An antibody against a Nocardia recombinase domain

How does an antibody grip a mostly helical surface where tryptophan, proline and valine lie among polar and charged side chains? It has to cover the greasy groups while compensating any polar group it takes out of water. That is the problem posed by our target, a resolvase/invertase-type recombinase catalytic domain-containing protein from Nocardia.

Here is the target: MTLKPIAVGYLRRDIAGVAQPWNETQIRSLARRLGYNLAKTVVFGASTAHPVPELIEAARRAKADAVIVPSVTHFDGNAVPGELTRVVDVVTVSPEETYARWSLNPTRWSDHTPDPT

And here is the starting antibody Fv: VH: EVQLQESGPSLVKPSQTLSLTCSVTGDSISSNYWSWIRKFPGNKLEYMGYIYDDGGTDYHPSLKSRISITRDTSKNQHYLQLSSVTTEDTATYYCANGNFNYWGEGTLVTVSA VL: DIVLTQSPATLSVTPGDSVSLSCRASQSVNENFHWYQQKSHESPRLLIKYISELESGIPSRFSGSGSGTDFTLSINSVETEDFGMYFCQQLSGNTATFGGGTKLEIK

This is the structural model for those sequences.
């Protein structure tokens, strides 16, 4: 018996604005289409001092295999943080992209994931 | 199926507060986002604001000083209050969910002396 | 503020015609761009979400396209139930902006 992989949704309320309900719907739909069990969606505001470390901890608690976000604009620098892809896949909704987690398993290293800095 | 219904007075005098109720069936208001939109004479649509599933609100900047959106989860209702109305606030008022795929039937509110 | 300009303001057609409705934004907008239909004496109805995705229950004769500042709603072979108002919408920050609408009417 194989359980579905777990995903956690992520968005910043200050980036999503009035589109937040639309973004949450897109995250649920993408999770379903890609075969994830969506455990929850984490929403942070502008007042969250360290959003990526907190997101990593939320993903760890949920035992998530992936984080699903509306777009990279929800991360500082408009790019997927390297420290996040060290522990989970990151999937964007628009454009639809998968940023594979960096694996320490040698047989999976050939999938060429950029080294985190 | 989610259904929404607006109710409230159809006539309000200038300088008064316009108060409307949106009654929701088929979903709990604490598990979704709820919004208010109005359509002016001449078919212009204006988004007014919404209330989050946690009770927080965001308002259109042009209305922020006059608008309040609140809810009563025990009655499964959310409310619009718009203070200090003028004849320019005459419109058909709609409630909708956050994705605007469920709308109420709309209620015409006329502001006149 | 972003202004959405819809054209034409009125489009008169015979059932069976294929039509395109234009919406132009005053500056580039993202994928949170949607189309609504409002028939006489009815509430608005979501037709197309995220530029090109049909809402559940919407006939496949409707389609949406565009990017940046220029967006199009197309109706292939207009049916009598399609007459009414069509509005575009974009979302940014804490505001949603609707276009002024295009009235689709019988010729």
């Amino acid at each position: 018996m194989t359980l579905k992989p777990i995903a956690v949704g992520y968005l910043r309320r200050d980036i999503a604005g009035v589109a937040q309900p639309w973004n949450e719907t897109q995250i649920r739909s993408l999770a379903r289409r890609l075969g994830y069990n969506l455990a929850k969606t984490v929403v942070f505001g502008a007042s969250t001092a360290h959003p990526v470390p907190e997101l990593i901890e939320a993903a760890r608690r949920a035992k998530a295999d992936a984080v699903i976000v509306p777009s990279v604009t929800h991360f500082d620098g408009n790019a997927v943080p390297g420290e996040l892809t060290r522990v989970v896949d990151v999937v964007t909704v628009s454009p639809e992209e998968t940023y594979a987690r960096w694996s320490l398993n040698p047989t999976r290293w050939s999938d060429h994931t950029p080294d985190p800095t | 199926e989610v259904q929404l219904q607006e109710s409230g007075p159809s006539l309000v005098k200038p300088s008064q507060t316009l108060s409307l109720t949106c009654s929701v069936t088929g979903d709990s208001i604490s598990s979704n986002y709820w919004s208010w939109i109005r359509k002016f004479p001449g078919n212009k649509l204006e988004y007014m604001g919404y209330i989050y599933d946690d009770g927080g609100t965001d308002y259109h900047p042009s209305l922020k000083s006059r608008i309040s959106i609140t809810r009563d989860t025990s009655k499964n209702q959310h409310y619009l209050q718009l203070s200090s109305v003028t004849t320019e606030d005459t419109a058909t008022y709609y409630c909708a969910n956050g994705n605007f795929n469920y709308w109420g039937e709309g209620t015409l509110v006329t502001v006149s002396a | 503020d972003i202004v959405l300009t819809q054209s034409p303001a009125t489009l008169s057609v015979t059932p069976g015609d294929s039509v395109s409705l234009s919406c132009r934004a005053s500056q580039s907008v993202n994928e949170n761009f949607h189309w609504y239909q409002q028939k006489s004496h009815e509430s608005p109805r979501l037709l197309i979400k995220y530029i090109s995705e049909l809402e559940s229950g919407i006939p496949s004769r409707f389609s949406g396209s565009g990017s940046g500042t220029d967006f199009t709603l197309s109706i292939n072979s207009v049916e009598t139930e399609d007459f009414g108002m069509y509005f575009c919408q974009q979302l940014s920050g804490n505001t949603a902006t609707f276009g002024g609408g295009t009235k689709l009417e019988i010729k």

The structures and binding effects I describe may be plausible, but all are computed, not measured. I label antibody residues heavy or light, numbered sequentially along each chain; unlabelled residues are the target's. Each variant is built on the best design so far, the incumbent, and compared with it.

We begin in CDR-L3, with G to M at light position 93. On its own, this replacement appears neutral for predicted binding. The glycine makes a backbone hydrogen bond with the target's V18, whereas methionine only grazes A16, G17 and V18, so that bond seems dispensable.

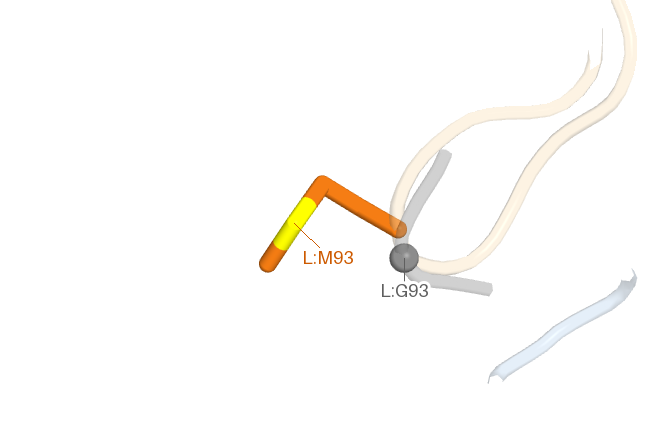
G to M at light 93, old side chain gray and new orange, with no target residue (blue in other close-ups) near enough to draw. These views use one predicted model apiece and draw its polar contacts as dashes; the text follows the consensus of the predictions, so the two can differ.

Next door, S to D at light position 92 also comes out neutral in the calculation. Serine only brushes V18, and aspartate finds no lasting partner. Light E31 gains a hydrogen bond to the target's S94, without evident benefit.

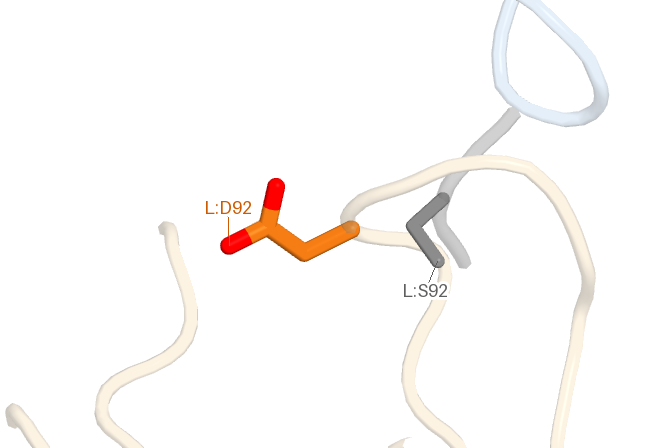
S to D at light 92, with no target residue near enough to draw.

With Y to R at light position 50 and G to K at light position 93, the modelled complex appears far less stable. The tyrosine, in CDR-L2, lies against W22 and Q26 and hydrogen-bonds to the W22 backbone. Losing it may be costly, but the variant cannot be placed reliably, and neither replacement can be singled out.

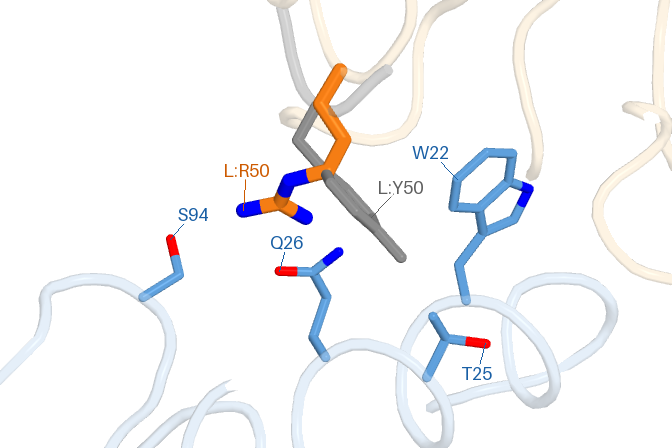
Y to R at light 50, with target W22, T25, Q26 and S94.

The variant with Y to T at heavy position 33, in CDR-H1, is predicted to bind much like the incumbent. Threonine keeps the contact with P21 but gives up hydrogen bonds to Q20 and E24, while heavy Y50 gains one to the V18 backbone. Apparently a large ring is optional here.

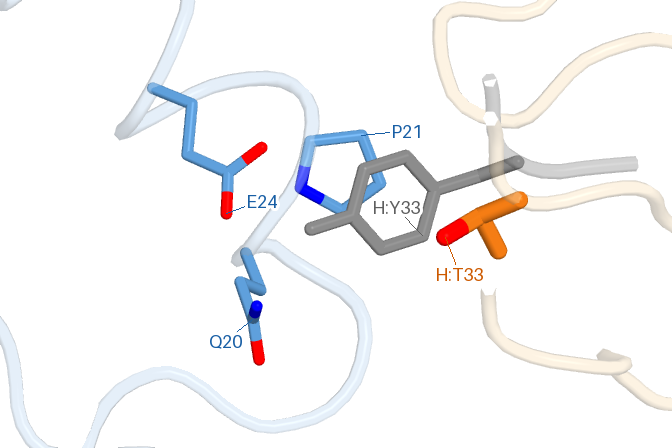
Y to T at heavy 33, with target Q20, P21 and E24.

In CDR-H3, F to W at heavy position 100 probably improves binding, by a large predicted margin. Phenylalanine rests against W22, yet the bigger tryptophan hardly reaches it. The antibody shifts: heavy S31 and Y33 engage R28 and heavy Y52 meets P21, while heavy Y50 leaves G17 and V18. The gain may therefore come from the new seating. This becomes the incumbent.

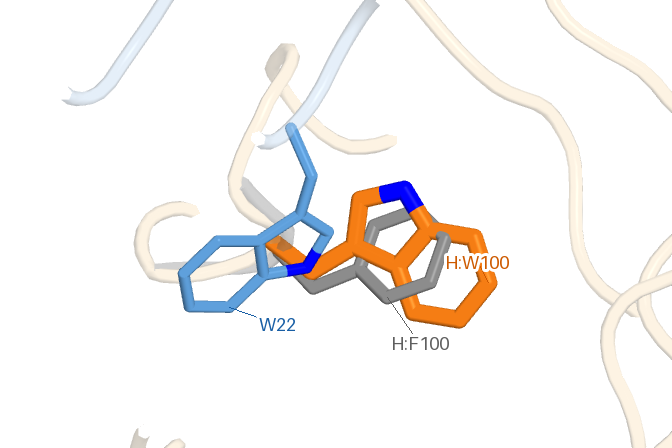
F to W at heavy 100, with target W22 and the old binder laid onto the new pose.

Taken together, Y to K at heavy position 33 and G to R at heavy position 98 appear to disfavor binding in the model. Lysine forms a salt bridge with E24, but the arginine, in CDR-H3, brings positive charge close to R28, which loses its salt bridge with heavy D53. Repulsion plausibly outweighs the new attraction.

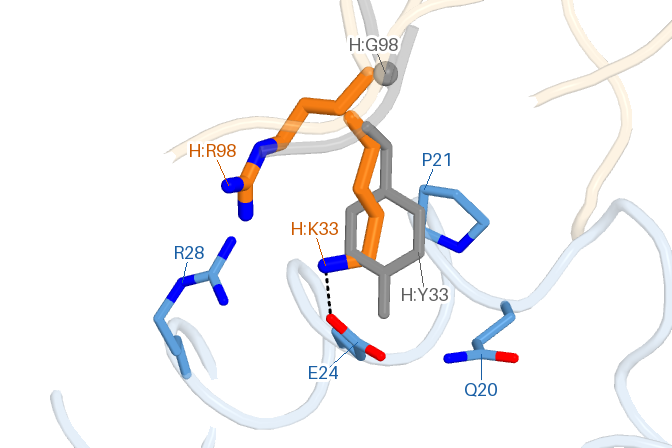
Y to K at heavy 33 and G to R at heavy 98, with target Q20, P21, E24 and R28 and the old binder laid onto the new pose.

By the calculation, L to W at light position 91 severely compromises binding. This CDR-L3 leucine nestles among V18, A19 and W22. The variant yields no trustworthy structure, so crowding by the larger ring is only my inference.

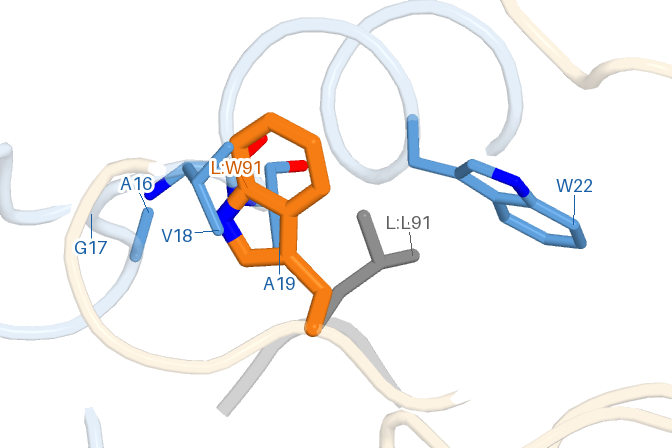
L to W at light 91, laid onto the earlier pose, with target A16 through A19 and W22.

Carrying Y to V at heavy position 50 and G to Q at heavy position 98, the complex is predicted to be far less stable. In CDR-H2, valine loses the tyrosine's hold on P21, which the glutamine now touches. The antibody shifts, regaining some original light-chain contacts but shedding those to R28 and P21 that came with heavy W100. That reversal may be the cost.

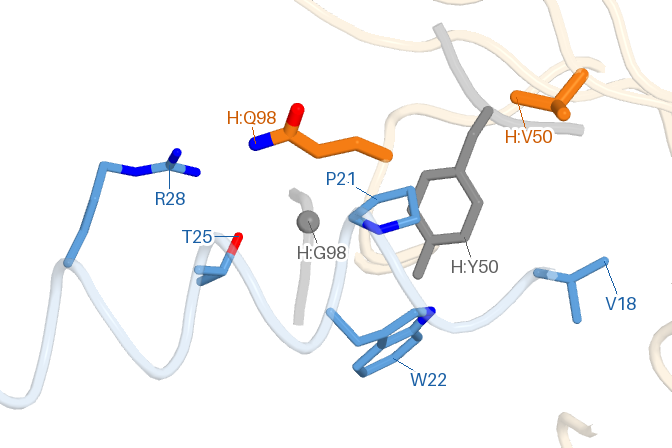
Y to V at heavy 50 and G to Q at heavy 98, with target V18, P21, W22, T25 and R28.

The variant with N to D at heavy position 32 and Y to E at heavy position 33 is a much weaker predicted binder. Both acids form salt bridges with R28, but the glutamate also sits near E24, to which tyrosine hydrogen-bonds in the incumbent. Like charges, and the price of stripping water from carboxylates, may overwhelm the gains.

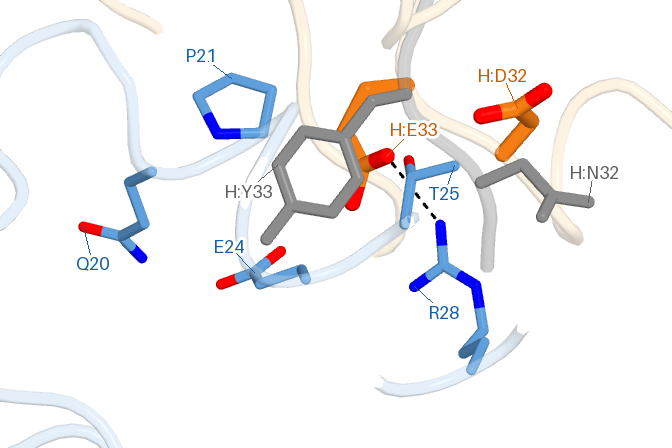
N to D at heavy 32 and Y to E at heavy 33, with target P21, E24, T25 and R28.

H to R at light position 34, in CDR-L1, is expected to impair binding greatly. Histidine lies against W22, and a long, charged arginine may not fit there, although we have no dependable structure to check.

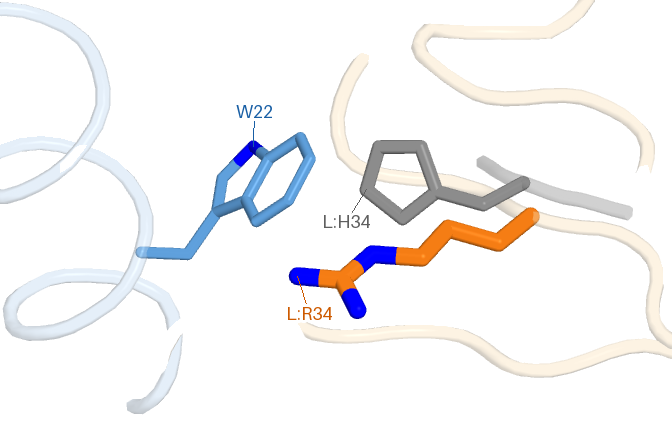
H to R at light 34, with target W22.

As a pair, N to S at heavy position 99 and N to R at light position 32 appear to weaken predicted binding. Serine retains contact with W22 and T25. Arginine trades a hydrogen bond to N23 for bonds to the I15 and A16 backbone. Meanwhile light Y50 gains a hydrogen bond to W22 but loses its packing against W22 and Q26, perhaps a poor exchange.

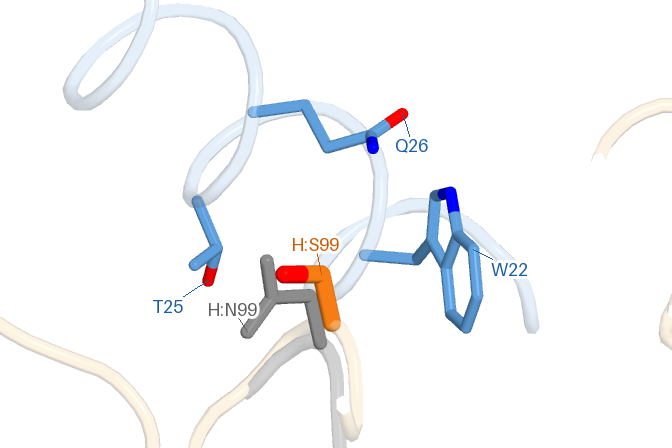
N to S at heavy 99, with target W22, T25 and Q26.

In the calculation, N to G at heavy position 99 appears to boost binding. Asparagine's packing against W22 and T25 gives way to a backbone hydrogen bond with T25, and light Y50 gains one to W22. Having no side chain may let CDR-H3 settle closer. This is our new incumbent.

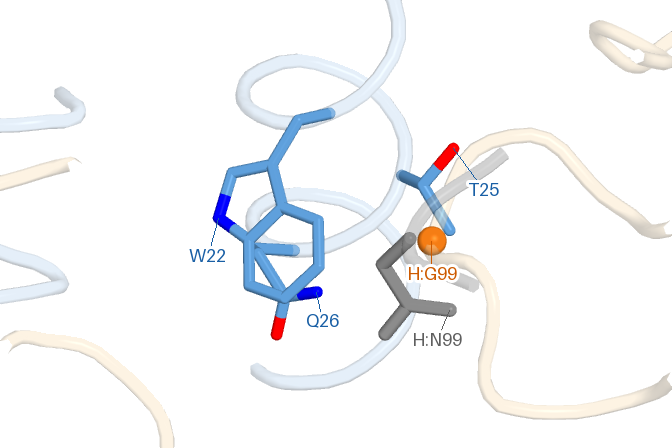
N to G at heavy 99, with target W22, T25 and Q26.

With Y to S at heavy position 33 and Y to H at light position 50, the modelled complex appears more stable. Serine keeps P21 and releases E24. Histidine loses V93 but preserves the hydrogen bond to W22 and the packing against W22, Q26 and S94. These contacts do not explain the gain or tell us which replacement earns it. Both are carried forward.

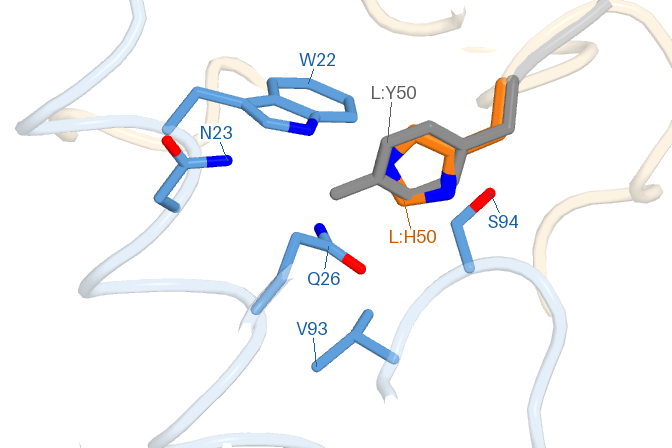
Y to H at light 50, with target W22, N23, Q26, V93 and S94.

The variant with G to V at heavy position 99 is predicted to bind far more weakly. Valine touches W22, but the backbone hydrogen bond to T25 disappears, as does the one between heavy G98 and W22. A branched side chain probably obstructs the loop's close approach.

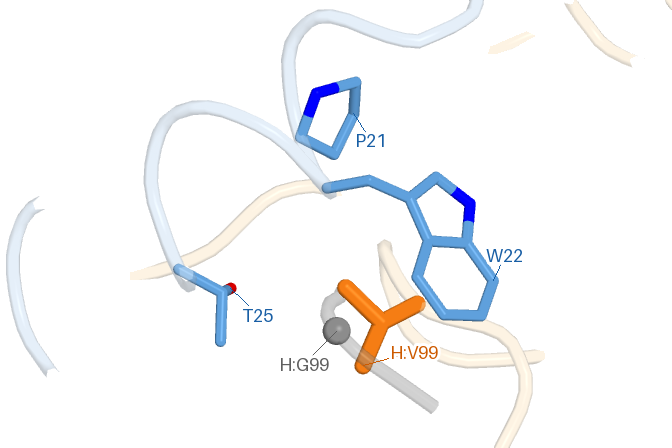
G to V at heavy 99, with target P21, W22 and T25.

G to S at light position 93 with T to G at light position 95 probably impairs binding, and the computed loss is large. Both original residues merely skim V18; afterwards only light 95 does. So little contact cannot account for the result, though CDR-L3 might change shape or flexibility.

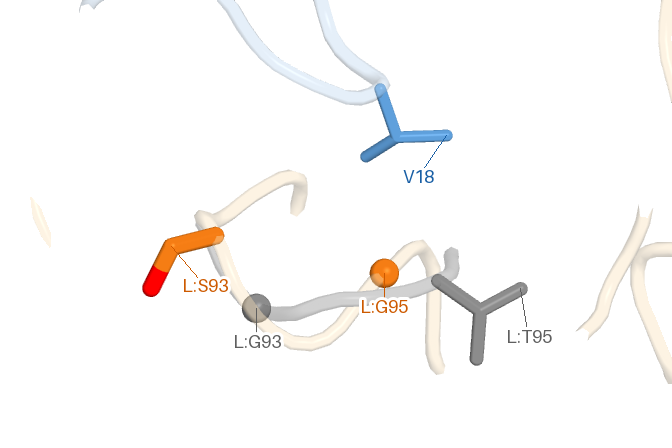
G to S at light 93 and T to G at light 95, with target V18.

The best design thus carries Y to S at heavy 33, N to G at heavy 99, F to W at heavy 100 and Y to H at light 50, and is predicted to bind far better than the start.

Here is its sequence: VH: EVQLQESGPSLVKPSQTLSLTCSVTGDSISSNSWSWIRKFPGNKLEYMGYIYDDGGTDYHPSLKSRISITRDTSKNQHYLQLSSVTTEDTATYYCANGGWNYWGEGTLVTVSA VL: DIVLTQSPATLSVTPGDSVSLSCRASQSVNENFHWYQQKSHESPRLLIKHISELESGIPSRFSGSGSGTDFTLSINSVETEDFGMYFCQQLSGNTATFGGGTKLEIK

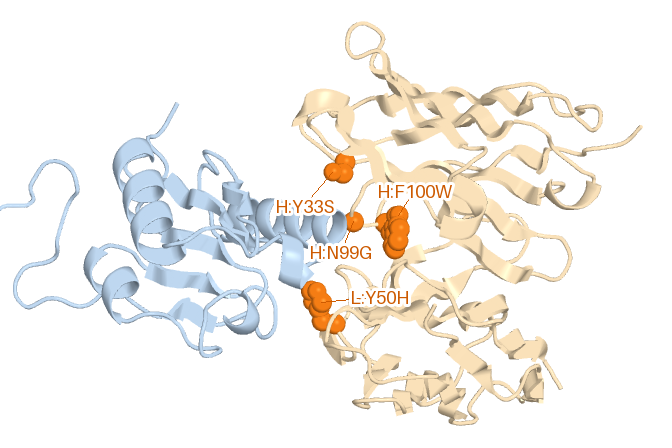
The final complex, target pale blue and antibody pale orange, with changed side chains as orange spheres.

So what does this target want? The predictions favor surrounding its W22 with compact rings and aliphatic chains, supplied by light H34, L46, K49, H50 and L91. They favor glycines at heavy 98 and 99, whose backbones bond to W22 and T25, and tryptophan at heavy 100, apparently for how it seats the antibody. P21 is covered by the aromatic heavy Y50 and Y52, with a small polar residue sufficing at heavy 33.

They argue against bulkier residues at light 34, light 91 and heavy 99. With less certainty, because those replacements come in pairs, they also discourage disturbing light 93 and 95 together, and adding charge near E24 and R28, where a group that attracts one can repel the other.